Tuning a minibinder against a gamma-glutamylcyclotransferase family protein

A helical glutamate, with a leucine beside it, stands out on the surface of our target, a gamma-glutamylcyclotransferase family protein from Pseudomonadota. A 93-residue minibinder is modelled against this patch. All structures and binding effects here are computational predictions, and only experiments could confirm them.

Target sequence: MSHLIFVYGTLKQGFRNHHINHGERLPGVFHTVAALPLYVVGPNHLPWLVNAPGQGEPVAGELYRVDDAGLARMDELEQIERPDWYRRQPLQVRGEDGRVWDCEVYFGAASRLQLDPVHLGPLPAYTQAHAALRERALAAG

Starting binder: SGLTDPEEAERVIRAFREAFPRVLRKAERDMNDGVFEQFLSVVGALGLVISKLRRKGDPESLARAEEFQAEKNRAKEQFDAVRAAFGYPTDRD

Computed backbone of the complex, before any changes:
Amino acid sequence: MSHLIFVYGTLKQGFRNHHINHGERLPGVFHTVAALPLYVVGPNHLPWLVNAPGQGEPVAGELYRVDDAGLARMDELEQIERPDWYRRQPLQVRGEDGRVWDCEVYFGAASRLQLDPVHLGPLPAYTQAHAALRERALAAG
Amino acid sequence: SGLTDPEEAERVIRAFREAFPRVLRKAERDMNDGVFEQFLSVVGALGLVISKLRRKGDPESLARAEEFQAEKNRAKEQFDAVRAAFGYPTDRD
């Protein structure tokens, strides 16, 4: 079975966790149809997209087709069983040609914003500069 | 359909029990990104079956899911101890 997963953080091509993905990237950049708030949170500078439509702006990312094994690796990486953490949920995204796709995304729990420092956001994208801050934080810990 | 049957669940747990000790031994020798990916793959396969059993929802499937979940949790604890010993980066809890 195949699944469409929108990724906006470290699972993106060129980022630290991309090797977990193993998916087939659909060409181009995708944006969330809804305006959504993307933050950078916590001591490890985690990218944190919150399911609060109408806040923030459309968020840029990548769309991947993954199999069951790839999805399972991503679920374990994102610790979807952990309270107040990431959960995989439905999302609509738009490609460069204007086509809308139904997919899934790892939303971060809104409650985390009250539990951890919020360093940045709302952002339109998680960039390599943001990832560099995360790498420094992980090296210090 | 994609729903698991009882024989599939038993095959997956047996495969997990064979594979996880090998992954743990690799981690004990050299904790790296490749070994971490192998760990995620092994526990992820078990996680898929747990989810299917929970979705099936009858008392026997739910009991089996709980047993498998406990085994998965123990494996994660063992692996995390090795990760910590090598200083392999993790998200902070």
């Amino acid at each position: 079975m195949s699944h469409l997963i929108f990724v906006y953080g470290t699972l993106k091509q060129g980022f630290r966790n991309h090797h977990i993905n193993h998916g087939e990237r659909l060409p181009g950049v995708f944006h969330t149809v809804a305006a959504l708030p993307l933050y950078v949170v916590g001591p490890n500078h985690l990218p944190w997209l919150v399911n609060a439509p109408g806040q923030g702006e459309p968020v840029a990312g990548e769309l991947y087709r993954v199999d069951d094994a790839g999805l399972a690796r991503m679920d374990e990486l994102e610790q979807i069983e952990r309270p107040d953490w990431y959960r995989r949920q439905p999302l609509q995204v738009r490609g460069e040609d204007g086509r809308v796709w139904d997919c899934e995304v790892y939303f971060g729990a809104a409650s985390r914003l009250q539990l951890d420092p919020v360093h940045l956001g709302p952002l339109p994208a998680y960039t390599q500069a943001h990832a560099a801050l995360r790498e420094r934080a992980l090296a210090a810990g | 359909s994609g729903l698991t049957d009882p024989e599939e669940a038993e095959r997956v747990i047996r495969a997990f029990r064979e594979a996880f000790p090998r992954v743990l031994r690799k981690a004990e020798r050299d904790m790296n990104d490749g070994v971490f990916e192998q760990f995620l793959s092994v526990v992820g396969a078990l996680g898929l079956v747990i989810s299917k059993l929970r979705r099936k929802g009858d008392p026997e499937s739910l009991a089996r899911a709980e047993e498998f979940q406990a085994e998965k949790n123990r494996a994660k604890e063992q692996f995390d101890a090795v990760r910590a010993a090598f200083g392999y980066p993790t998200d902070r809890d």

That glutamate is target Glu76. The binder's second helix lies against it and target His19, Ile20, Arg73 and Leu77. Its third helix offers lysines to target Glu76 and Glu81, and its C-terminal tail reaches target Arg134 and Leu138. Each mutant of the binder is compared with the baseline, the best design so far.

Problem: Tail residue Thr90 grazes target Asn44 and Leu138. What does Thr90Ile do?

Solution: It is predicted to be neutral and is not kept. Ile90 only brushes target Asn44, so the added hydrophobic surface probably finds little to cover.

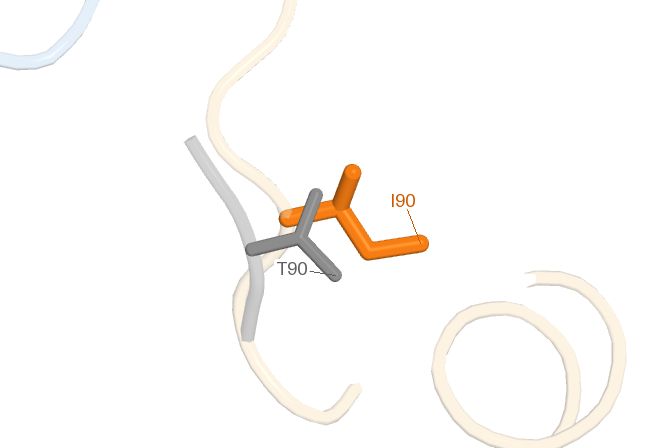
Thr90Ile has no target residue close enough to draw; throughout the close-ups, old side chains are gray, new ones orange and target residues blue. In every panel, a dashed line is a polar contact in that particular model; the discussion ignores those that don't recur across predictions.

Problem: Leu48, on the second helix, rests against target Asp68 and Ala72. How does Leu48Phe compare?

Solution: Predicted binding is about the same, so leucine stays. The ring keeps those contacts and also reaches target Leu71, without apparent benefit.

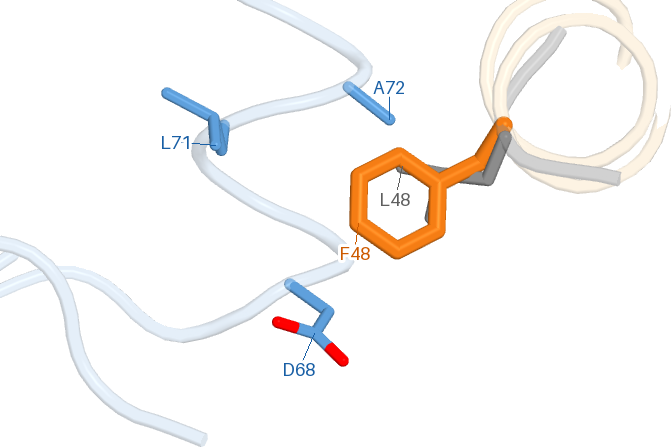
Leu48Phe with target Asp68, Leu71 and Ala72.

Problem: Phe36, on the same helix, lies against target Leu77. What happens with Phe36Tyr?

Solution: This is also predicted to be neutral, leaving the baseline in place. Tyr36 still meets target Leu77, and its hydroxyl finds no target partner.

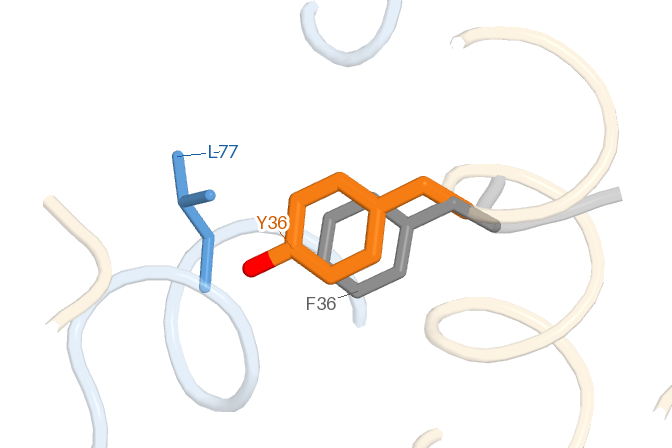
Phe36Tyr with target Leu77.

Problem: The binder's last residue, Asp93, has no lasting target contact. What is the effect of Asp93Glu?

Solution: Little change in binding is predicted, and aspartate remains. The longer side chain touches target Pro43 but forms no salt bridge.

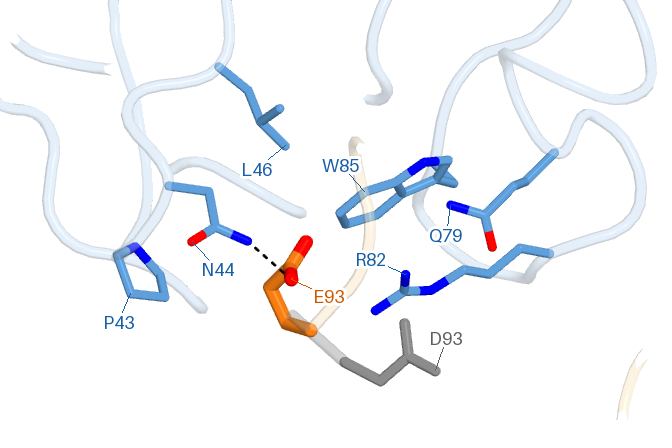
Asp93Glu with target Pro43, Asn44, Leu46, Gln79, Arg82 and Trp85.

Problem: Back at Thr90, with its glancing contacts to target Asn44 and Leu138, how does Thr90Gln fare?

Solution: It is predicted to be neutral and is set aside. Gln90 merely skims target Gln79. Neighboring tail residues gain backbone hydrogen bonds, suggesting a tail that rearranges easily.

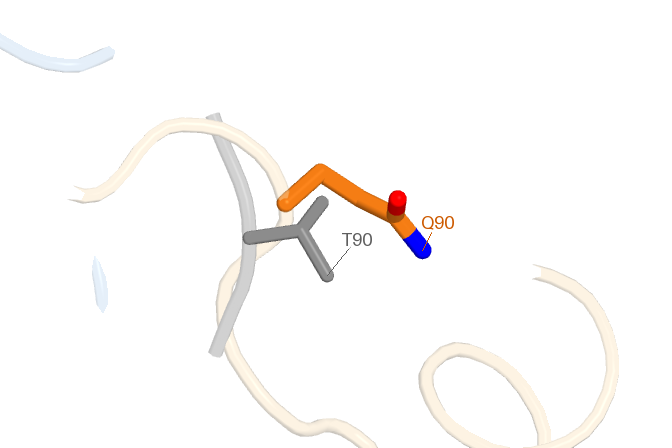
Thr90Gln, with no target residue near enough to show.

Problem: Gly44 on the second helix skims target Ala72 and Glu76, Thr90 grazes target Asn44 and Leu138, and tail residue Arg92 brushes target Arg82. What does Gly44His/Thr90Met/Arg92Tyr do?

Solution: It is predicted to diminish binding sharply and is dropped. The mutant has no reliable modelled position on the target. Histidine may crowd the space that glycine leaves, but the three effects cannot be separated.

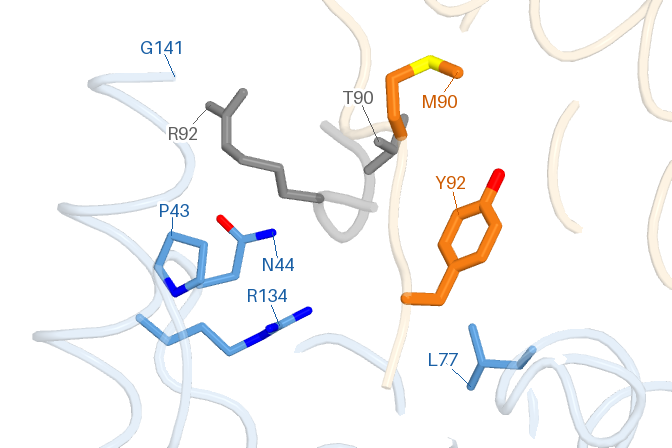
Arg92Tyr and Thr90Met, overlaid on the earlier pose, with target Pro43, Asn44, Leu77, Arg134 and Gly141.

Problem: Leu40, on the second helix, nestles among target Ile20, Arg73, Glu76 and Leu77. On the third, Gln69 hydrogen-bonds to target Glu81 and Lys76 pairs with target Glu76. What about Leu40Met/Gln69Leu/Lys76Val?

Solution: This mutant is predicted to bind much more weakly and is discarded. Met40 misses target Ile20, Leu69 touches target Glu81 without a hydrogen bond, and Val76 loses contact. Denying the glutamates polar partners plausibly hurts, though no substitution is tested alone.

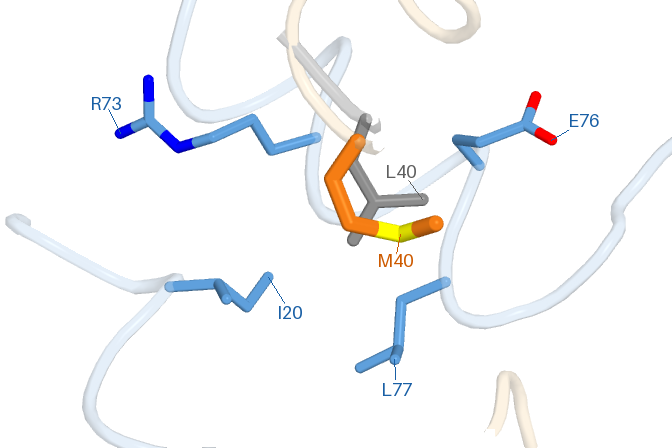
Leu40Met with target Ile20, Arg73, Glu76 and Leu77.

Problem: Lys72, on the third helix, forms salt bridges with target Glu76 and Glu81. What follows from Lys72Thr?

Solution: It is predicted to boost binding and becomes the baseline. Thr72 makes no stable target contact, but binder Arg92 now pairs with target Glu76, and binder Asp91 hydrogen-bonds to target Asn44. The gain may come from the tail settling differently.

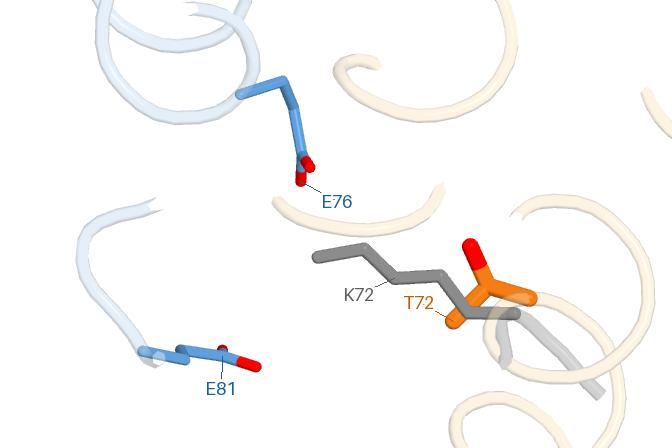
Lys72Thr with target Glu76 and Glu81.

Problem: In this baseline, Asp93 hydrogen-bonds to target Thr10 and Asn17 and forms a salt bridge with target Arg134, while sitting near the like-charged target Glu78. What does Asp93Gln do?

Solution: It is predicted to be strongly deleterious, so aspartate stays. Gln93 hydrogen-bonds to target Thr10 and Glu78 and touches target Leu46 and Tyr86. Its salt bridge is gone, as is that between binder Asp91 and target Arg82. In this background, those losses may outweigh the relief from repulsion.

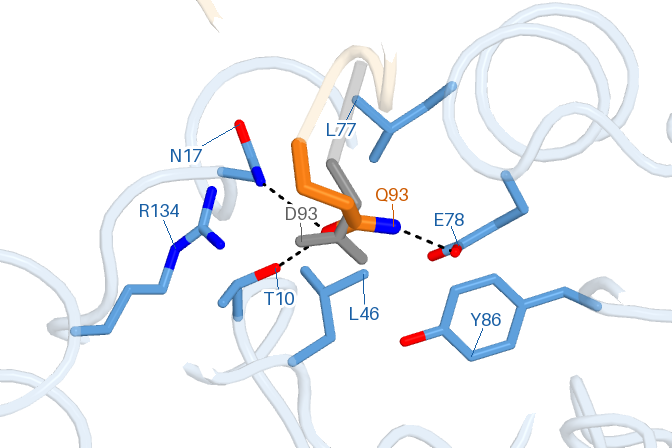
Asp93Gln with target Thr10, Asn17, Leu46, Leu77, Glu78, Tyr86 and Arg134.

Problem: Gly44 lightly touches target Ala72 and Glu76. How does Gly44Ala fare?

Solution: It is predicted to diminish binding greatly and is not kept. The methyl group meets target Ala72 and Arg73, and the binder shifts. Binder Ser41 leaves target Arg73, and binder Asp91 loses target Asn44 and Arg82. The helices probably sit too close here for a side chain.

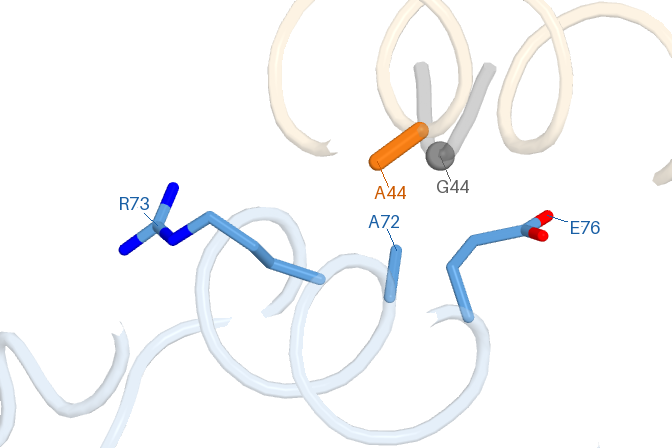
Gly44Ala with target Ala72, Arg73 and Glu76.

Problem: Arg92 now pairs with target Glu76 and lies against target Leu77 and Gln79. What is the effect of Arg92Tyr?

Solution: The mutant is predicted to bind more tightly and takes over as the baseline. Tyr92 gives up the salt bridge but keeps the packing and a backbone hydrogen bond to target Gln79, which binder Thr90 now also bonds to. A rigid ring may suit target Leu77 better than a flexible, charged chain.

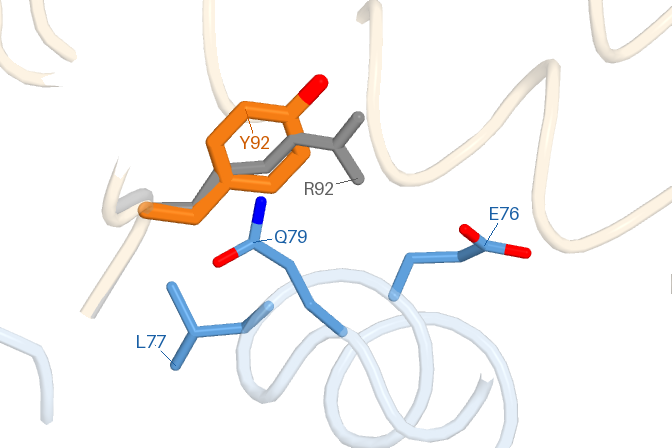
Arg92Tyr with target Glu76, Leu77 and Gln79.

Problem: Ser1, at the binder's N terminus, has no persistent target contact. What does Ser1Gly do?

Solution: It is predicted to be neutral, and serine remains. Glycine does not engage the target either.

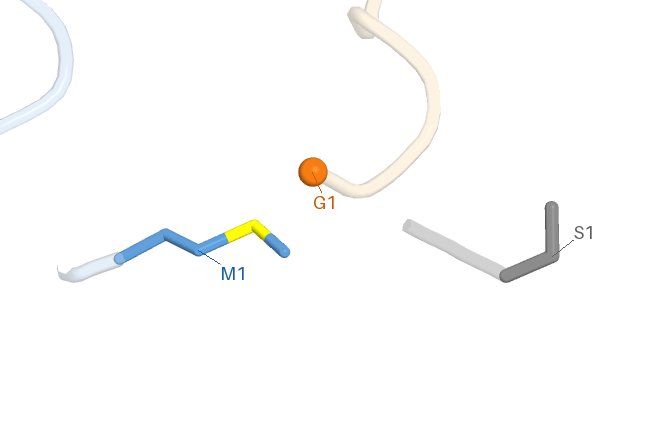
Ser1Gly with target Met1, the old binder overlaid on the new pose.

Problem: Glu66, on the third helix, also lacks a regular target partner. How does Glu66Ala compare?

Solution: Predicted binding hardly moves, so the baseline stands. Ala66 likewise stays clear of the target.

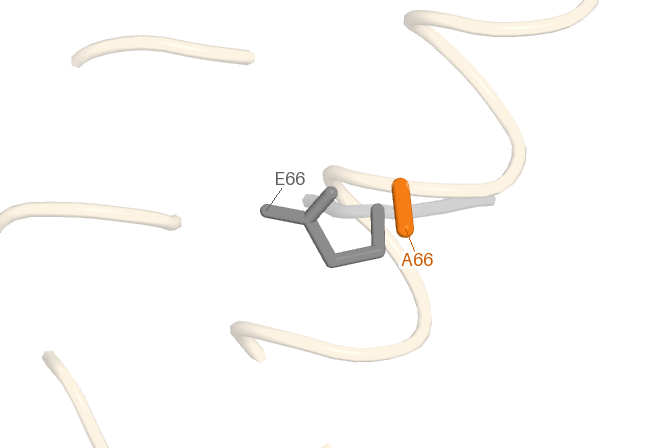
Glu66Ala, with no target residue within drawing range.

Problem: Loop residue Asn32 and helical Thr72 make no stable target contacts, while Asp93 engages target Thr10, Asn17 and Arg134 near target Glu78. What happens with Asn32Asp/Thr72Lys/Asp93Gln?

Solution: The combination is predicted to be beneficial and becomes the baseline. Asp32 stays off the target, while Lys72 regains target Glu76 and Glu81. Gln93 hydrogen-bonds to target Thr10 and Glu78, and through its backbone to target Arg16 and Asn17. Binder Gln69 bonds to target Glu81, and binder Thr90 to target Arg82.

Earlier, both having Lys72 and introducing Gln93 were predicted to be unfavorable, so context evidently matters. With Tyr92 replacing arginine, target Glu76 may have more use for the lysine, but no single substitution can take the credit.

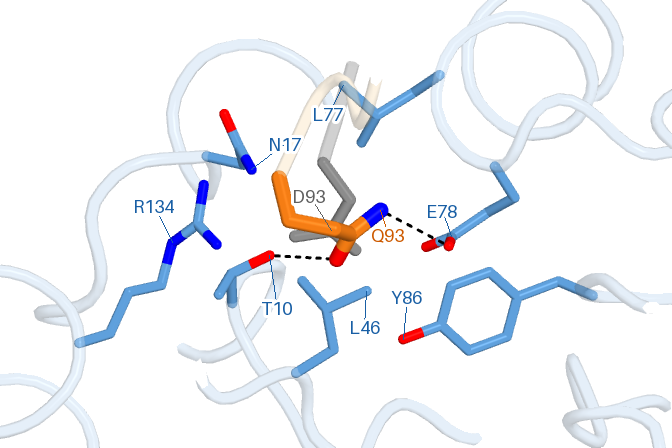
Asp93Gln with target Thr10, Asn17, Leu46, Leu77, Glu78, Tyr86 and Arg134.

Problem: Glu37, on the second helix, touches target Ile20 and hydrogen-bonds to target His22. What does Glu37Arg do?

Solution: The charge reversal is predicted to be neutral and is not adopted. Arg37 still touches target Ile20 and bonds to target His19 instead, apparently an even trade.

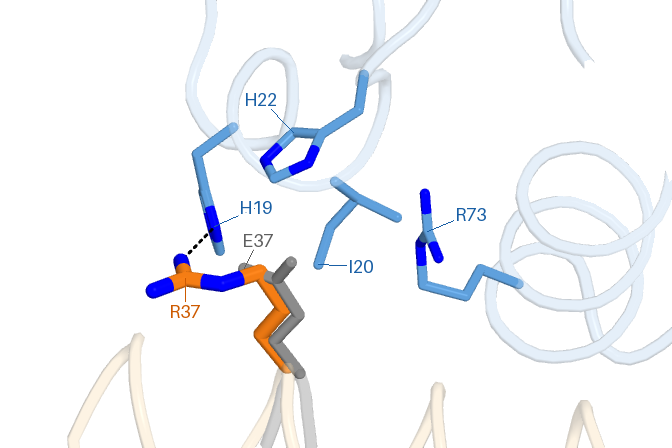
Glu37Arg with target His19, Ile20, His22 and Arg73.

Problem: Gly44 still just skims target Ala72 and Glu76. What about Gly44Met?

Solution: Much weaker binding is predicted, and glycine stays. Met44 lies against target Ala69, Ala72 and Arg73, while binder Glu37 loses target Ile20. As with alanine, the side chain probably disturbs a close fit between helices.

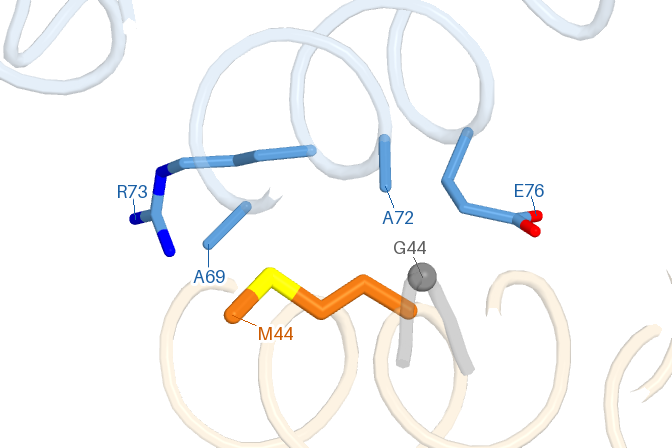
Gly44Met with target Ala69, Ala72, Arg73 and Glu76.

Problem: Leu40 contacts target Ile20, Glu76 and Leu77, tail residue Pro89 rests on target Leu138, and Tyr92 lies against target Leu77 and Gln79. How does Leu40Ile/Pro89Lys/Tyr92Phe fare?

Solution: It is predicted to be highly deleterious and is dropped. Ile40 misses target Ile20 and Leu77, and Lys89 leaves target Leu138, while Phe92 keeps tyrosine's contacts. The tail also loses bonds to target Arg82 and Arg134. Lost hydrophobic packing is a plausible cause, though the substitutions are not separated.

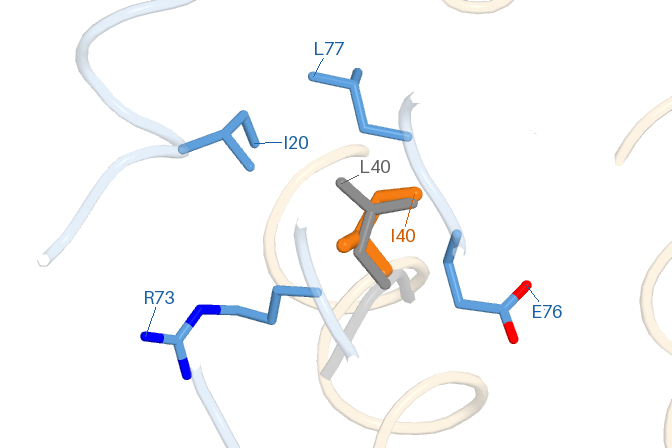
Leu40Ile with target Ile20, Arg73, Glu76 and Leu77.

The best design overall is Asn32Asp/Arg92Tyr/Asp93Gln, with Lys72 restored. It is predicted to bind far more tightly than the starting binder, and its interface is modelled with confidence.

Final binder: SGLTDPEEAERVIRAFREAFPRVLRKAERDMDDGVFEQFLSVVGALGLVISKLRRKGDPESLARAEEFQAEKNRAKEQFDAVRAAFGYPTDYQ

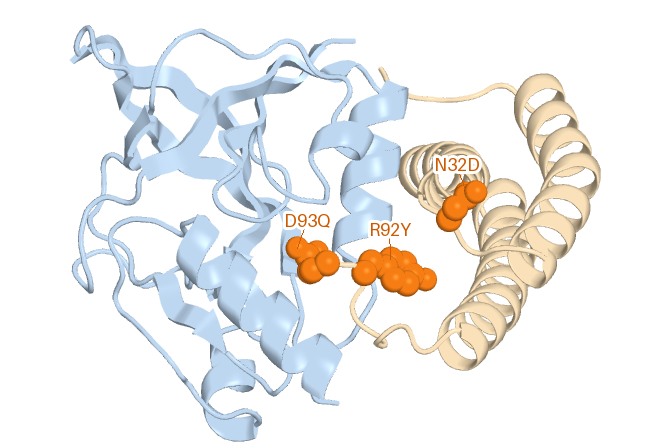
The final complex, with the target pale blue, the binder pale orange and side chains that differ from the start as orange spheres.

The predictions favor a second helix that fits closely against the target. Binder Leu40 covers target Ile20 and Leu77, with an aromatic residue at binder position 36 and a hydrophobic one at 48. Gly44 is best left alone, since even alanine carries a large predicted cost. Binder position 37 accepts a long side chain of either charge.

Target Glu76 and Glu81 appear to want positive or polar partners, supplied by binder Gln69, Lys72 and Lys76, although Lys72's value depends on context. In the binder's tail, the models favor Pro89 against target Leu138, Asp91 paired with target Arg134, and Tyr92 against target Leu77 and Gln79. Gln93 suits target Thr10 and Glu78, but is favored only alongside the other final changes. Avoid adding bulk at binder position 44, and be wary of combinations that replace Leu40 while stripping the glutamates' partners or Pro89.